# Fitting a nanobody to an ASCH domain

How does a binder cover greasy side chains without stranding the charges beside them? That was the problem at this site on a bacterial ASCH domain-containing protein. The target's helical Trp10 and Phe53, and Val95 on a loop, offered nonpolar surface among the charged Asp49, Arg57 and Asp97. All structures and binding outcomes here were computed, and none was measured.

Target: MIALSIRQPWAWLILNAGKDIENRDWKTPYRGPCLIHASKSATKQDYQDAIDFINCRLDHPIIEVPPIDQFDRGGIVGMVDIVGCTDTSDSPWFVGDYGFVLRNPKPLPFTPYKGRLGFFNVPEIKP

Starting nanobody: DVQLVESGGGLVQPGGSLRLSCAASESILRKKSIAWYRQGPGEQRELVAVIHKIGITNYADSVKGRFTISRDNAKNMVYLLMSNLRPEDTAVYYCNRIFKRPWGQGTQVTVSS

Folding the sequences together gives this model.
Amino acid sequence: MIALSIRQPWAWLILNAGKDIENRDWKTPYRGPCLIHASKSATKQDYQDAIDFINCRLDHPIIEVPPIDQFDRGGIVGMVDIVGCTDTSDSPWFVGDYGFVLRNPKPLPFTPYKGRLGFFNVPEIKP
Amino acid sequence: DVQLVESGGGLVQPGGSLRLSCAASESILRKKSIAWYRQGPGEQRELVAVIHKIGITNYADSVKGRFTISRDNAKNMVYLLMSNLRPEDTAVYYCNRIFKRPWGQGTQVTVSS
């Protein structure tokens, strides 16, 4: 199945907090199911930038975001459907040049897996 | 890459106002989400305000009702109008495309009696 690597806490927000846009500086024609791979790398600054954005954009958190050391990283954490790719959206989550429109978030059991840039195939997990 | 340059800082008394400016070297600002950040002495940099590429604005709780971010597409400028300034607003202020590096030199705002 096709997967996309996303840094925490952004992957967690897609699966748990209704984040319906994945921001990218490139566009895609891909539509269909996509595994969410949580990137291995994380920094305190990236985490704090995300918290500041949530507090600024959403006025309040709907769900308490876990501490940085409590995220699953370096593997598959869930899946979504990619239903669109847009350069304009009213979504509070849209800030990039392009946004992949996400639907049907589903958490999956954590499966350690090496990530890659862009879309990559995870043949061990079938559609 | 777009270069962004901050200006308009200075010394102001509590309750005063300043307008900060964020200039780009090309007409890119209307296509991007632009944020103002600040870093006080010994503090981590914090997000202050955002103007999204579609014009929606957002603010940190600490500045809501006092600060206004705006965009002038004709001048290729983003502004931060700061009103009712407090000593805790003392910081170096930076503008950048949201989540992007590197940072500019910033502009110093000092709120002191």
């Amino acid at each position: 199945m096709i997967a996309l690597s996303i840094r925490q806490p952004w992957a967690w927000l897609i699966l748990n907090a209704g984040k319906d846009i994945e921001n990218r500086d490139w566009k895609t024609p891909y539509r269909g199911p996509c595994l969410i791979h949580a990137s291995k790398s994380a920094t305190k600054q990236d985490y704090q930038d995300a918290i500041d954005f949530i507090n600024c954009r959403l006025d309040h958190p709907i769900i308490e975001v876990p501490p940085i050391d409590q995220f699953d990283r370096g593997g598959i954490v869930g899946m979504v459907d990619i239903v669109g790719c847009t350069d304009t959206s009213d979504s509070p989550w849209f800030v990039g040049d392009y946004g992949f429109v996400l639907r049907n978030p589903k958490p999956l059991p954590f499966t350690p897996y090496k990530g890659r840039l862009g879309f990559f195939n995870v043949p061990e997990i079938k559609p | 890459d777009v270069q962004l340059v901050e200006s308009g800082g200075g010394l102001v008394q509590p309750g005063g106002s300043l307008r900060l400016s964020c200039a780009a070297s090309e007409s890119i600002l209307r296509k991007k989400s632009i944020a103002w950040y600040r870093q006080g002495p010994g503090e981590q940099r914090e997000l202050v305000a955002v103007i999204h590429k579609i014009g929606i604005t957002n603010y940190a709780d600490s500045v809501k009702g006092r600060f206004t971010i705006s965009r002038d597409n004709a001048k290729n400028m983003v502004y931060l109008l700061m009103s009712n300034l407090r000593p805790e607003d003392t910081a170096v202020y930076y503008c950048n495309r949201i989540f992007k590096r590197p940072w500019g030199q910033g502009t110093q705002v000092t709120v002191s009696s």

Residues are numbered sequentially along each chain, without an antibody numbering scheme. A script chose the replacements, all in the binder, and each mutant was compared with the parent, meaning the best design up to that point.

## 1. Ile54 to Thr and Asn58 to Asp

In CDR2, Ile54 only grazed a target loop, while Asn58 lay against the target's Cys56 and Arg57 and hydrogen-bonded to the arginine. I'd call this pair a predicted winner for binding, and it became the parent.

Thr54 found no lasting contact, but Asp58 formed a salt bridge with Arg57. Charge pairing may have helped, though neither replacement was tested alone.

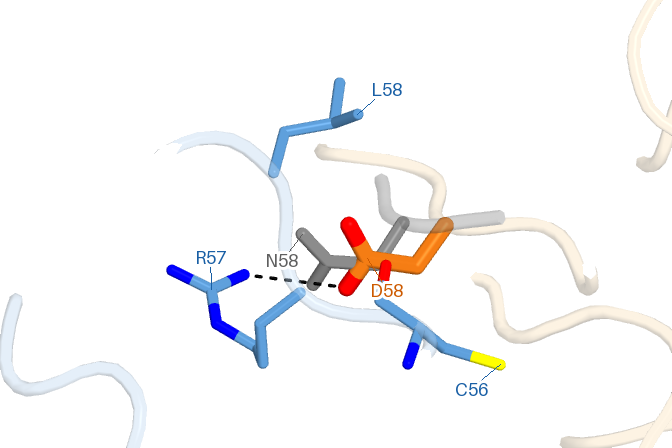
Asn58 to Asp beside Cys56, Arg57 and Leu58, with the old side chain gray, the new one orange and target residues blue. Each close-up shows one of several predicted models, with close polar atoms joined by dashes; some don't hold up in repeat predictions, and the text doesn't count them.

## 2. Phe99 to Leu

Phe99 in CDR3 rested against the target's Trp10, Asp49, Phe53 and Val95. The predicted call on leucine: better, so it was kept.

Leu99 touched the same residues except Val95, and the binder's Asp61 and Lys64 picked up the target's His60 and Asp59. Perhaps the smaller hydrophobe let the nanobody settle more comfortably.

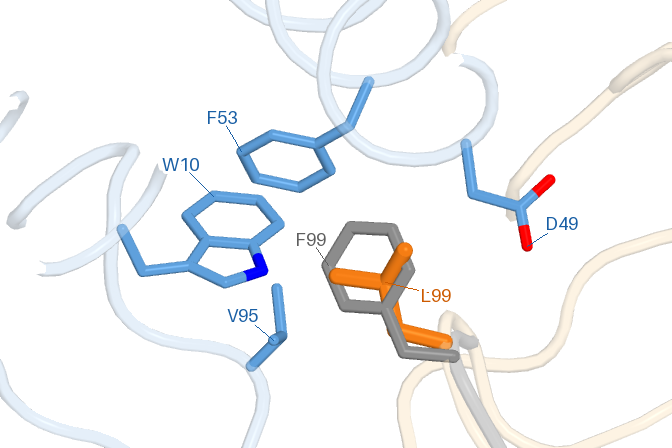
Phe99 to Leu with the target's Trp10, Asp49, Phe53 and Val95.

## 3. Asp58 to Ser

Asp58 touched the target's Cys56 and held the salt bridge to Arg57. Engineered into the parent, serine sharply loosened predicted binding and was dropped.

Ser58 touched only Cys56. In this background, it apparently gave up the ion pair and got nothing in return.

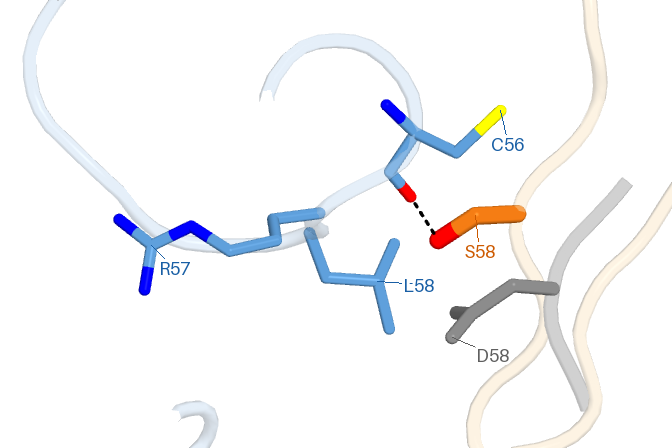
Asp58 to Ser with the target's Cys56, Arg57 and Leu58.

## 4. His52 to Ala, Thr57 to Ile and Ile98 to Val

In CDR2, His52 leaned on the target's Arg57, and Thr57 had no regular partner. Ile98 in CDR3 covered the target's Phe53 and Val95. I'd call the trio a winner for predicted binding, and all were carried forward.

Ala52 only brushed Arg57, Ile57 stayed out of contact, and Val98 kept its predecessor's partners. The binder's Val50 now reached Arg57, and its Ser33 met Val95. Trimming bulk may have allowed a closer fit, but the credit cannot be divided.

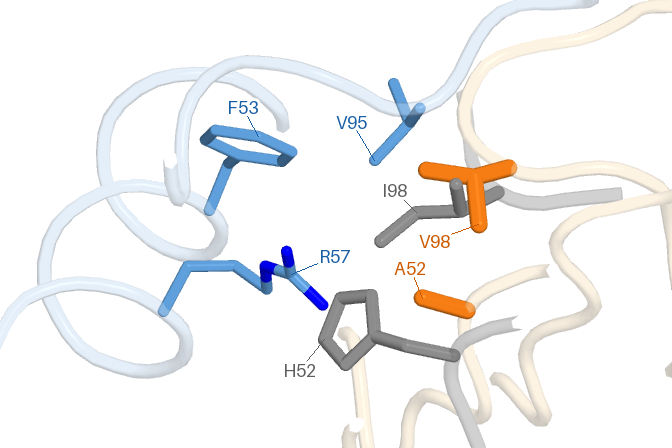
Ile98 to Val and His52 to Ala with the target's Phe53, Arg57 and Val95.

## 5. Asp58 to Glu

Asp58 still sat against the target's Cys56 and paired with Arg57. The call on glutamate: far worse predicted binding, and the parent stood.

This mutant had no reliably modelled pose. Since the charge was unchanged, the extra methylene may have been too much for the space.

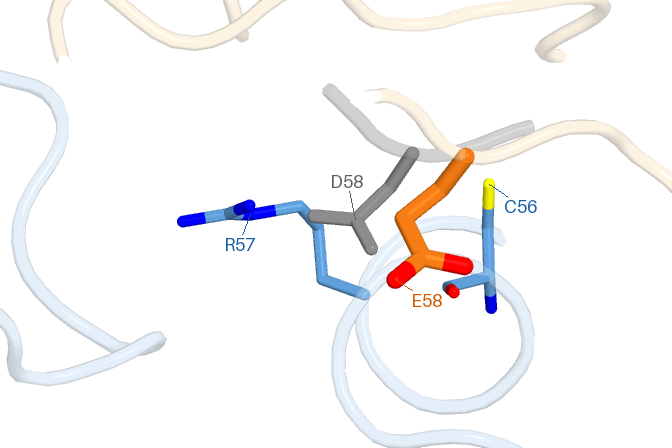
Asp58 to Glu with the target's Cys56 and Arg57.

## 6. Ile56 to Val

Ile56 in CDR2 skimmed the target's Arg57 and Asp90. Built into the parent, valine left predicted binding about the same and was not adopted.

Val56 still skimmed Arg57. Exchanging similar hydrophobes at such a loose contact probably changed little.

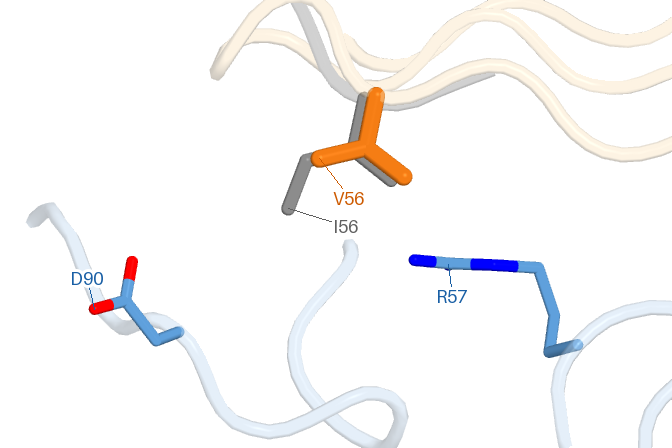
Ile56 to Val with the target's Arg57 and Asp90.

## 7. Asp58 to Ser in the updated parent

Asp58 retained its contact with the target's Cys56 and its salt bridge to Arg57, now in a binder carrying Ala52, Ile57 and Val98. Here I'd call serine a predicted winner, and it entered the parent.

Unlike in mutant 3, Ser58 lay against both target residues and hydrogen-bonded to Arg57. The intervening replacements may have brought the arginine within reach of a short hydroxyl side chain. The same replacement had opposite effects in different surroundings.

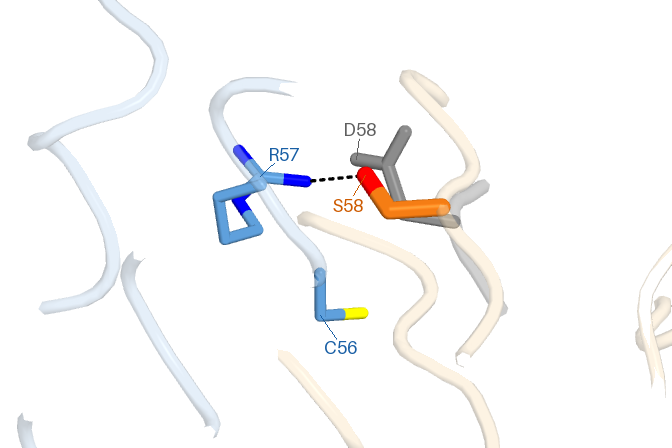
Asp58 to Ser with the target's Cys56 and Arg57.

## 8. Leu99 to Lys

Leu99 nestled against the target's Trp10 and Phe53. The prediction for lysine: far worse, so leucine stayed.

Lys99 touched the same rings, and a new backbone hydrogen bond linked the binder's Ile56 to the target's Arg57. But lysine formed no salt bridge, and an unpaired charge on this aromatic patch was probably costly.

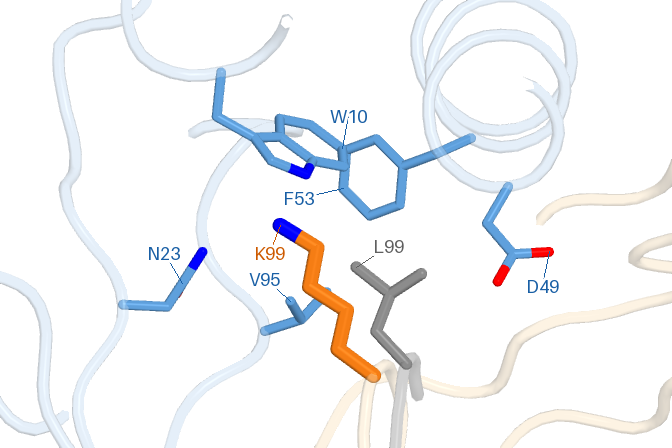
Leu99 to Lys with the target's Trp10, Asn23, Asp49, Phe53 and Val95.

## 9. Ile34 to Leu and Ile56 to Ser

Ile34 in CDR1 made no consistent target contact, while Ile56 now rested on the target's Asp90. Together, the replacements tightened predicted binding, and both were kept.

Leu34 remained off the interface, and Ser56 hydrogen-bonded to the target's Arg57. A hydroxyl plausibly suited this charged neighborhood better than isoleucine or valine, although Leu34 could also have contributed.

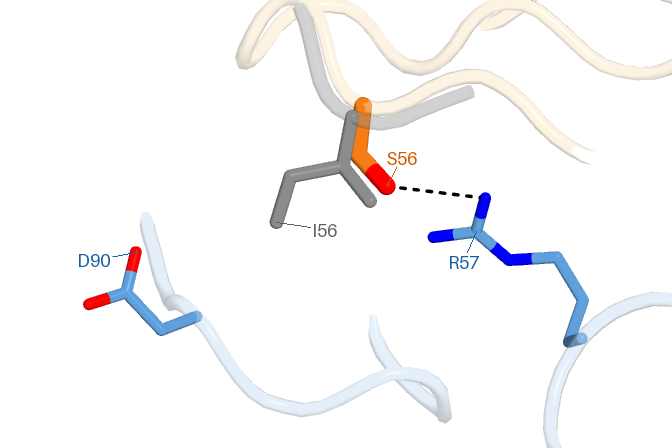
Ile56 to Ser with the target's Arg57 and Asp90.

## 10. Ser33 to Met and Ser58 to Thr

Ser33 in CDR1 touched the target's Val95 and hydrogen-bonded to its backbone. Ser58 contacted the target's Cys56 and bonded to Arg57. I'd call this mutant a heavy loser for predicted binding, and it was discarded.

Met33 kept the contact without the hydrogen bond, and Thr58 reached only Cys56. The binder's framework also lost backbone hydrogen bonds to the target's Gln45 and Asp52. Either larger side chain might have pushed the surfaces out of register.

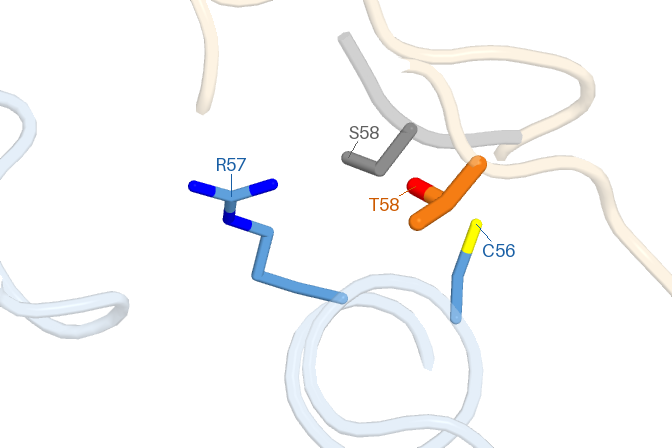
Ser58 to Thr with the target's Cys56 and Arg57.

## 11. Val50 to Ser

Val50 in CDR2 lay against the target's Arg57. The predicted verdict on serine: far worse, leaving the parent unchanged.

Ser50 hydrogen-bonded to Arg57, but the binder's Ser56 and Ser58 stopped doing so, and its Thr54 left the target's Phe94. Valine may have held the arginine where those serines could reach it.

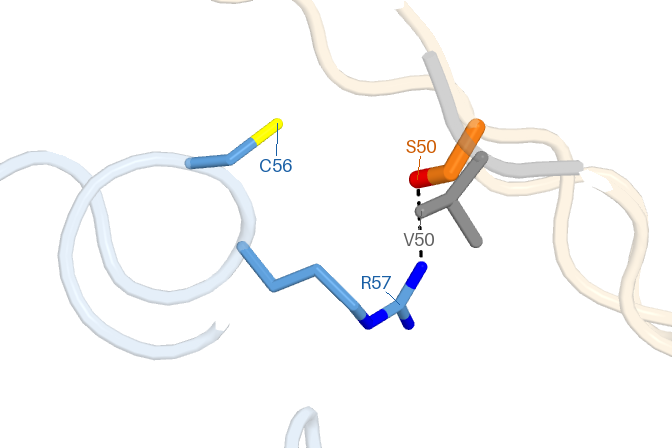
Val50 to Ser with the target's Cys56 and Arg57.

## 12. Lys32 to Tyr and Ser33 to Ala

Lys32 in CDR1 formed a salt bridge with the target's Asp97, while Ser33 bonded to the backbone of its Val95. Introduced into the parent, the pair loosened predicted binding and was not kept.

Both new residues touched the old partners, but without the polar bonds. The binder's Thr54 and Ser56 lost their holds too. Contact alone seemed a poor substitute for a charge and a hydroxyl.

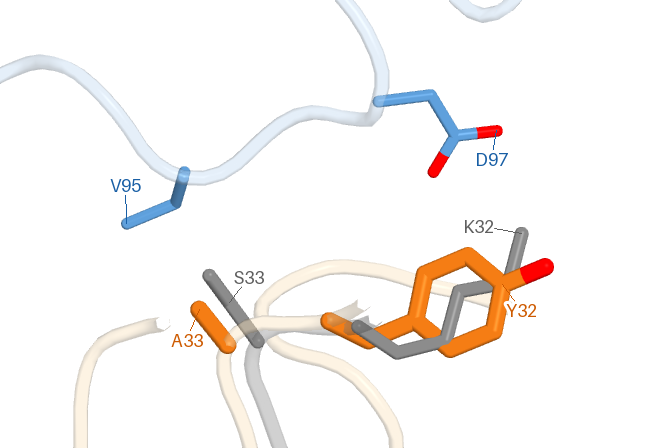
Ser33 to Ala and Lys32 to Tyr with the target's Val95 and Asp97.

## 13. Lys31 to Arg and Ala52 to Arg

Lys31 in CDR1 just brushed the target's Asp97, as Ala52 did its Arg57. I'd call the arginines a big predicted loser, and neither was retained.

Arg31 remained marginal, while Arg52 reached the target's Pro92 and bonded to its backbone. The binder's Val50 lost Arg57, and the framework's backbone bonds disappeared. A long cation near the target's own arginine was the likelier culprit, though it was not tested alone.

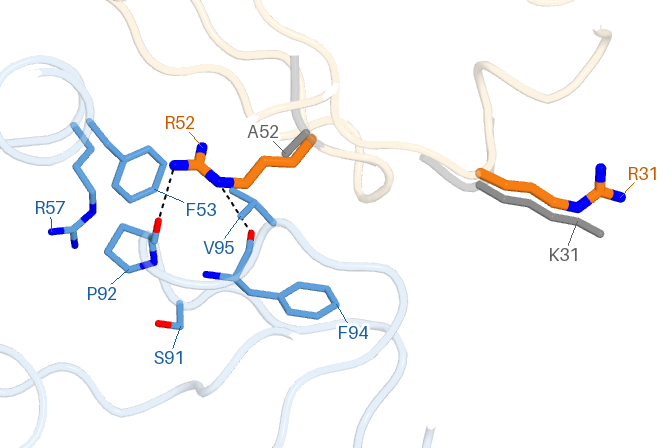
Ala52 to Arg and Lys31 to Arg with the target's Phe53, Arg57, Pro92, Phe94 and Val95.

## 14. Ser56 to Ala and Ser58 to Gly

Both serines hydrogen-bonded to the target's Arg57, and Ser58 also touched Cys56. The computed call: far worse binding, so the serines stayed.

Ala56 and Gly58 hardly met the target, and more distant links went too, including the salt bridge from the binder's Arg97 to the target's Asp25. Small size was apparently not enough without the hydroxyls.

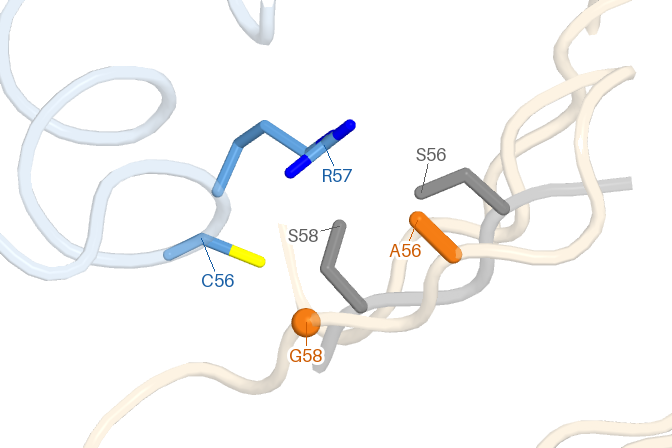
Ser58 to Gly and Ser56 to Ala with the target's Cys56 and Arg57.

## 15. Ser33 to Val and Val98 to Met

Ser33 bonded to the backbone of the target's Val95, and Val98 covered that valine and the target's Phe53. Placed in the parent, these replacements greatly weakened predicted binding and were dropped.

The nonpolar contacts survived, but Val33 could not supply the hydrogen bond, and the binder's Thr54 and Ser56 disengaged. The missing hydroxyl, the longer methionine or both could have been responsible.

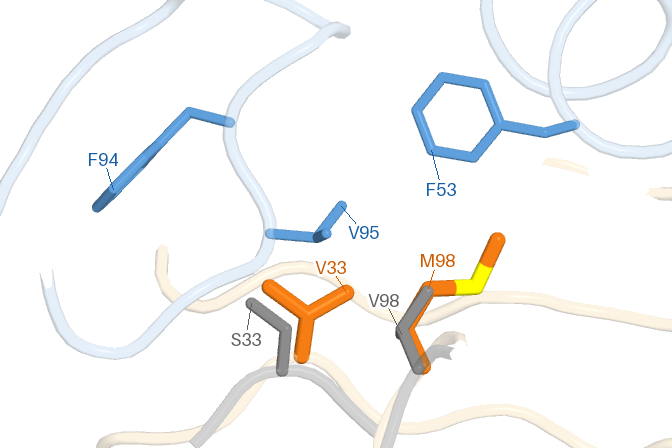
Val98 to Met and Ser33 to Val with the target's Phe53, Phe94 and Val95.

## 16. Lys53 to Ser and Tyr59 to Gln

In CDR2, Lys53 lay along the target's Phe94 and hydrogen-bonded to the backbone at Asp87 and Asp97. Tyr59 grazed the target's Cys56. I'd call this pair a major loser for predicted binding, and the parent remained.

Gln59 was equally peripheral, while Ser53 lost the bonds and scarcely reached Phe94. Serine was probably too short to do lysine's job, although the tyrosine replacement might also have hurt.

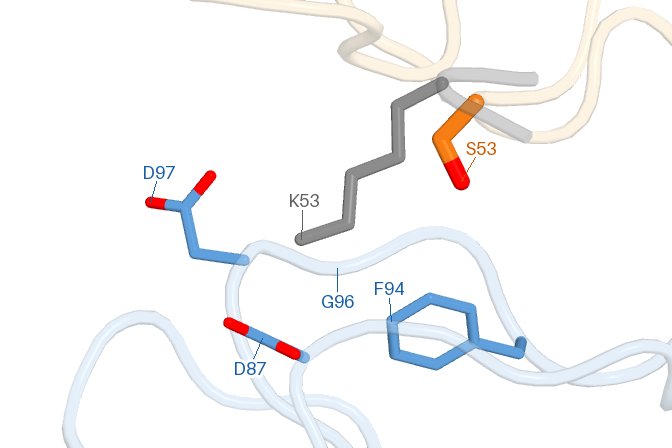
Lys53 to Ser with the target's Asp87, Phe94, Gly96 and Asp97.

## 17. Ser33 to Arg, Lys53 to Leu and Ser56 to Leu

Ser33 and Lys53 hydrogen-bonded to the target's loop backbone, and Ser56 to its Arg57. The predicted call: far worse, and none was carried forward.

No dependable pose emerged, so new contacts could not be assigned. Disturbing these polar anchors together, while adding bulk at the serines, may have left no good fit.

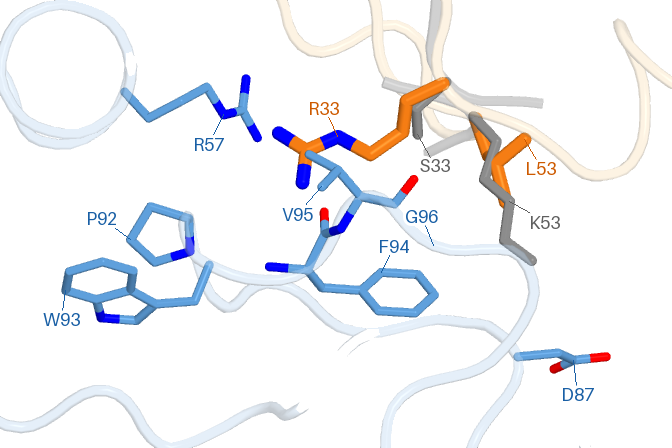
Lys53 to Leu and Ser33 to Arg, overlaid on the parent's pose, with target residues including Arg57, Asp87, Phe94 and Val95.

## 18. Val50 to Phe and Tyr59 to Ile

Val50 rested on the target's Arg57, and Tyr59 lightly touched its Cys56. Engineered into the parent, the pair severely loosened predicted binding and was set aside.

Phe50 spread across the target's Phe53, Arg57 and Val95, while Ile59 stayed marginal. However, the binder's Ser33 lost its hydrogen bond, and its Leu47 and Thr54 lost contacts. The ring may have propped the interface open, though its effect was not isolated.

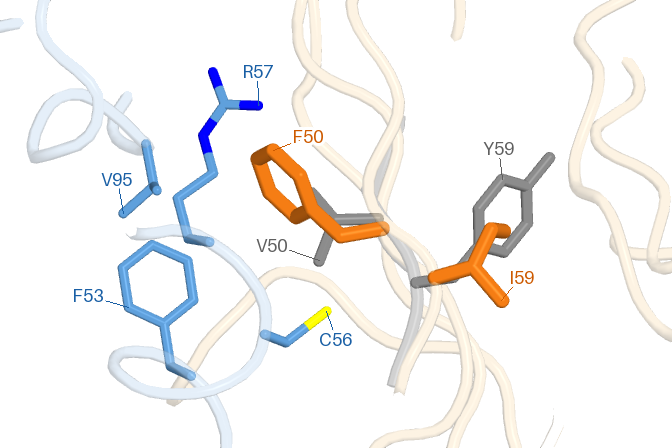
Val50 to Phe and Tyr59 to Ile with the target's Phe53, Cys56, Arg57 and Val95.

## What this target wants

Mutant 9 was the best design, with a confidently modelled interface and far better predicted binding than the start. It carried Leu34, Ala52, Thr54, Ser56, Ile57, Ser58, Val98 and Leu99.

Final nanobody: DVQLVESGGGLVQPGGSLRLSCAASESILRKKSLAWYRQGPGEQRELVAVIAKTGSISYADSVKGRFTISRDNAKNMVYLLMSNLRPEDTAVYYCNRVLKRPWGQGTQVTVSS

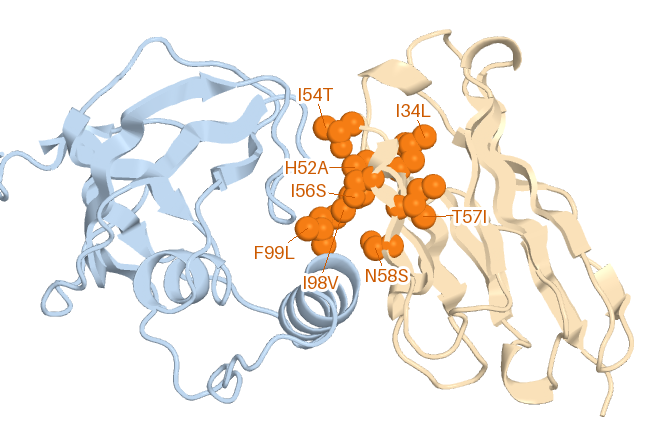
The final complex, with the target pale blue, the binder pale orange and side chains that differ from the start as orange spheres.

The predictions favored compact hydrophobes on the nonpolar patch: the binder's Val98 against the target's Phe53 and Val95, and its Leu99 against Trp10 and Phe53. Around the target's Arg57, they favored valine at binder position 50, serines at 56 and 58, and probably a small residue at 52. Serine beat aspartate at 58 only once Ala52, Ile57 and Val98 were present.

The target's loop was best served by the binder's Lys32, Ser33 and Lys53, which supplied a salt bridge and hydrogen bonds to its backbone, though these positions were only changed alongside others. The binder's Arg97 and Lys100 also paired with the target's Asp25, and framework residues Arg45 and Leu47 bonded to a target helix, but none of them was varied.

The predictions argued against lysine at binder position 99, glutamate at 58 and serine at 50. Less directly, they discouraged bulk at 33, 50 and 52, and stripping away the polar anchors. A new contact was seldom favored when it came at the expense of neighboring ones.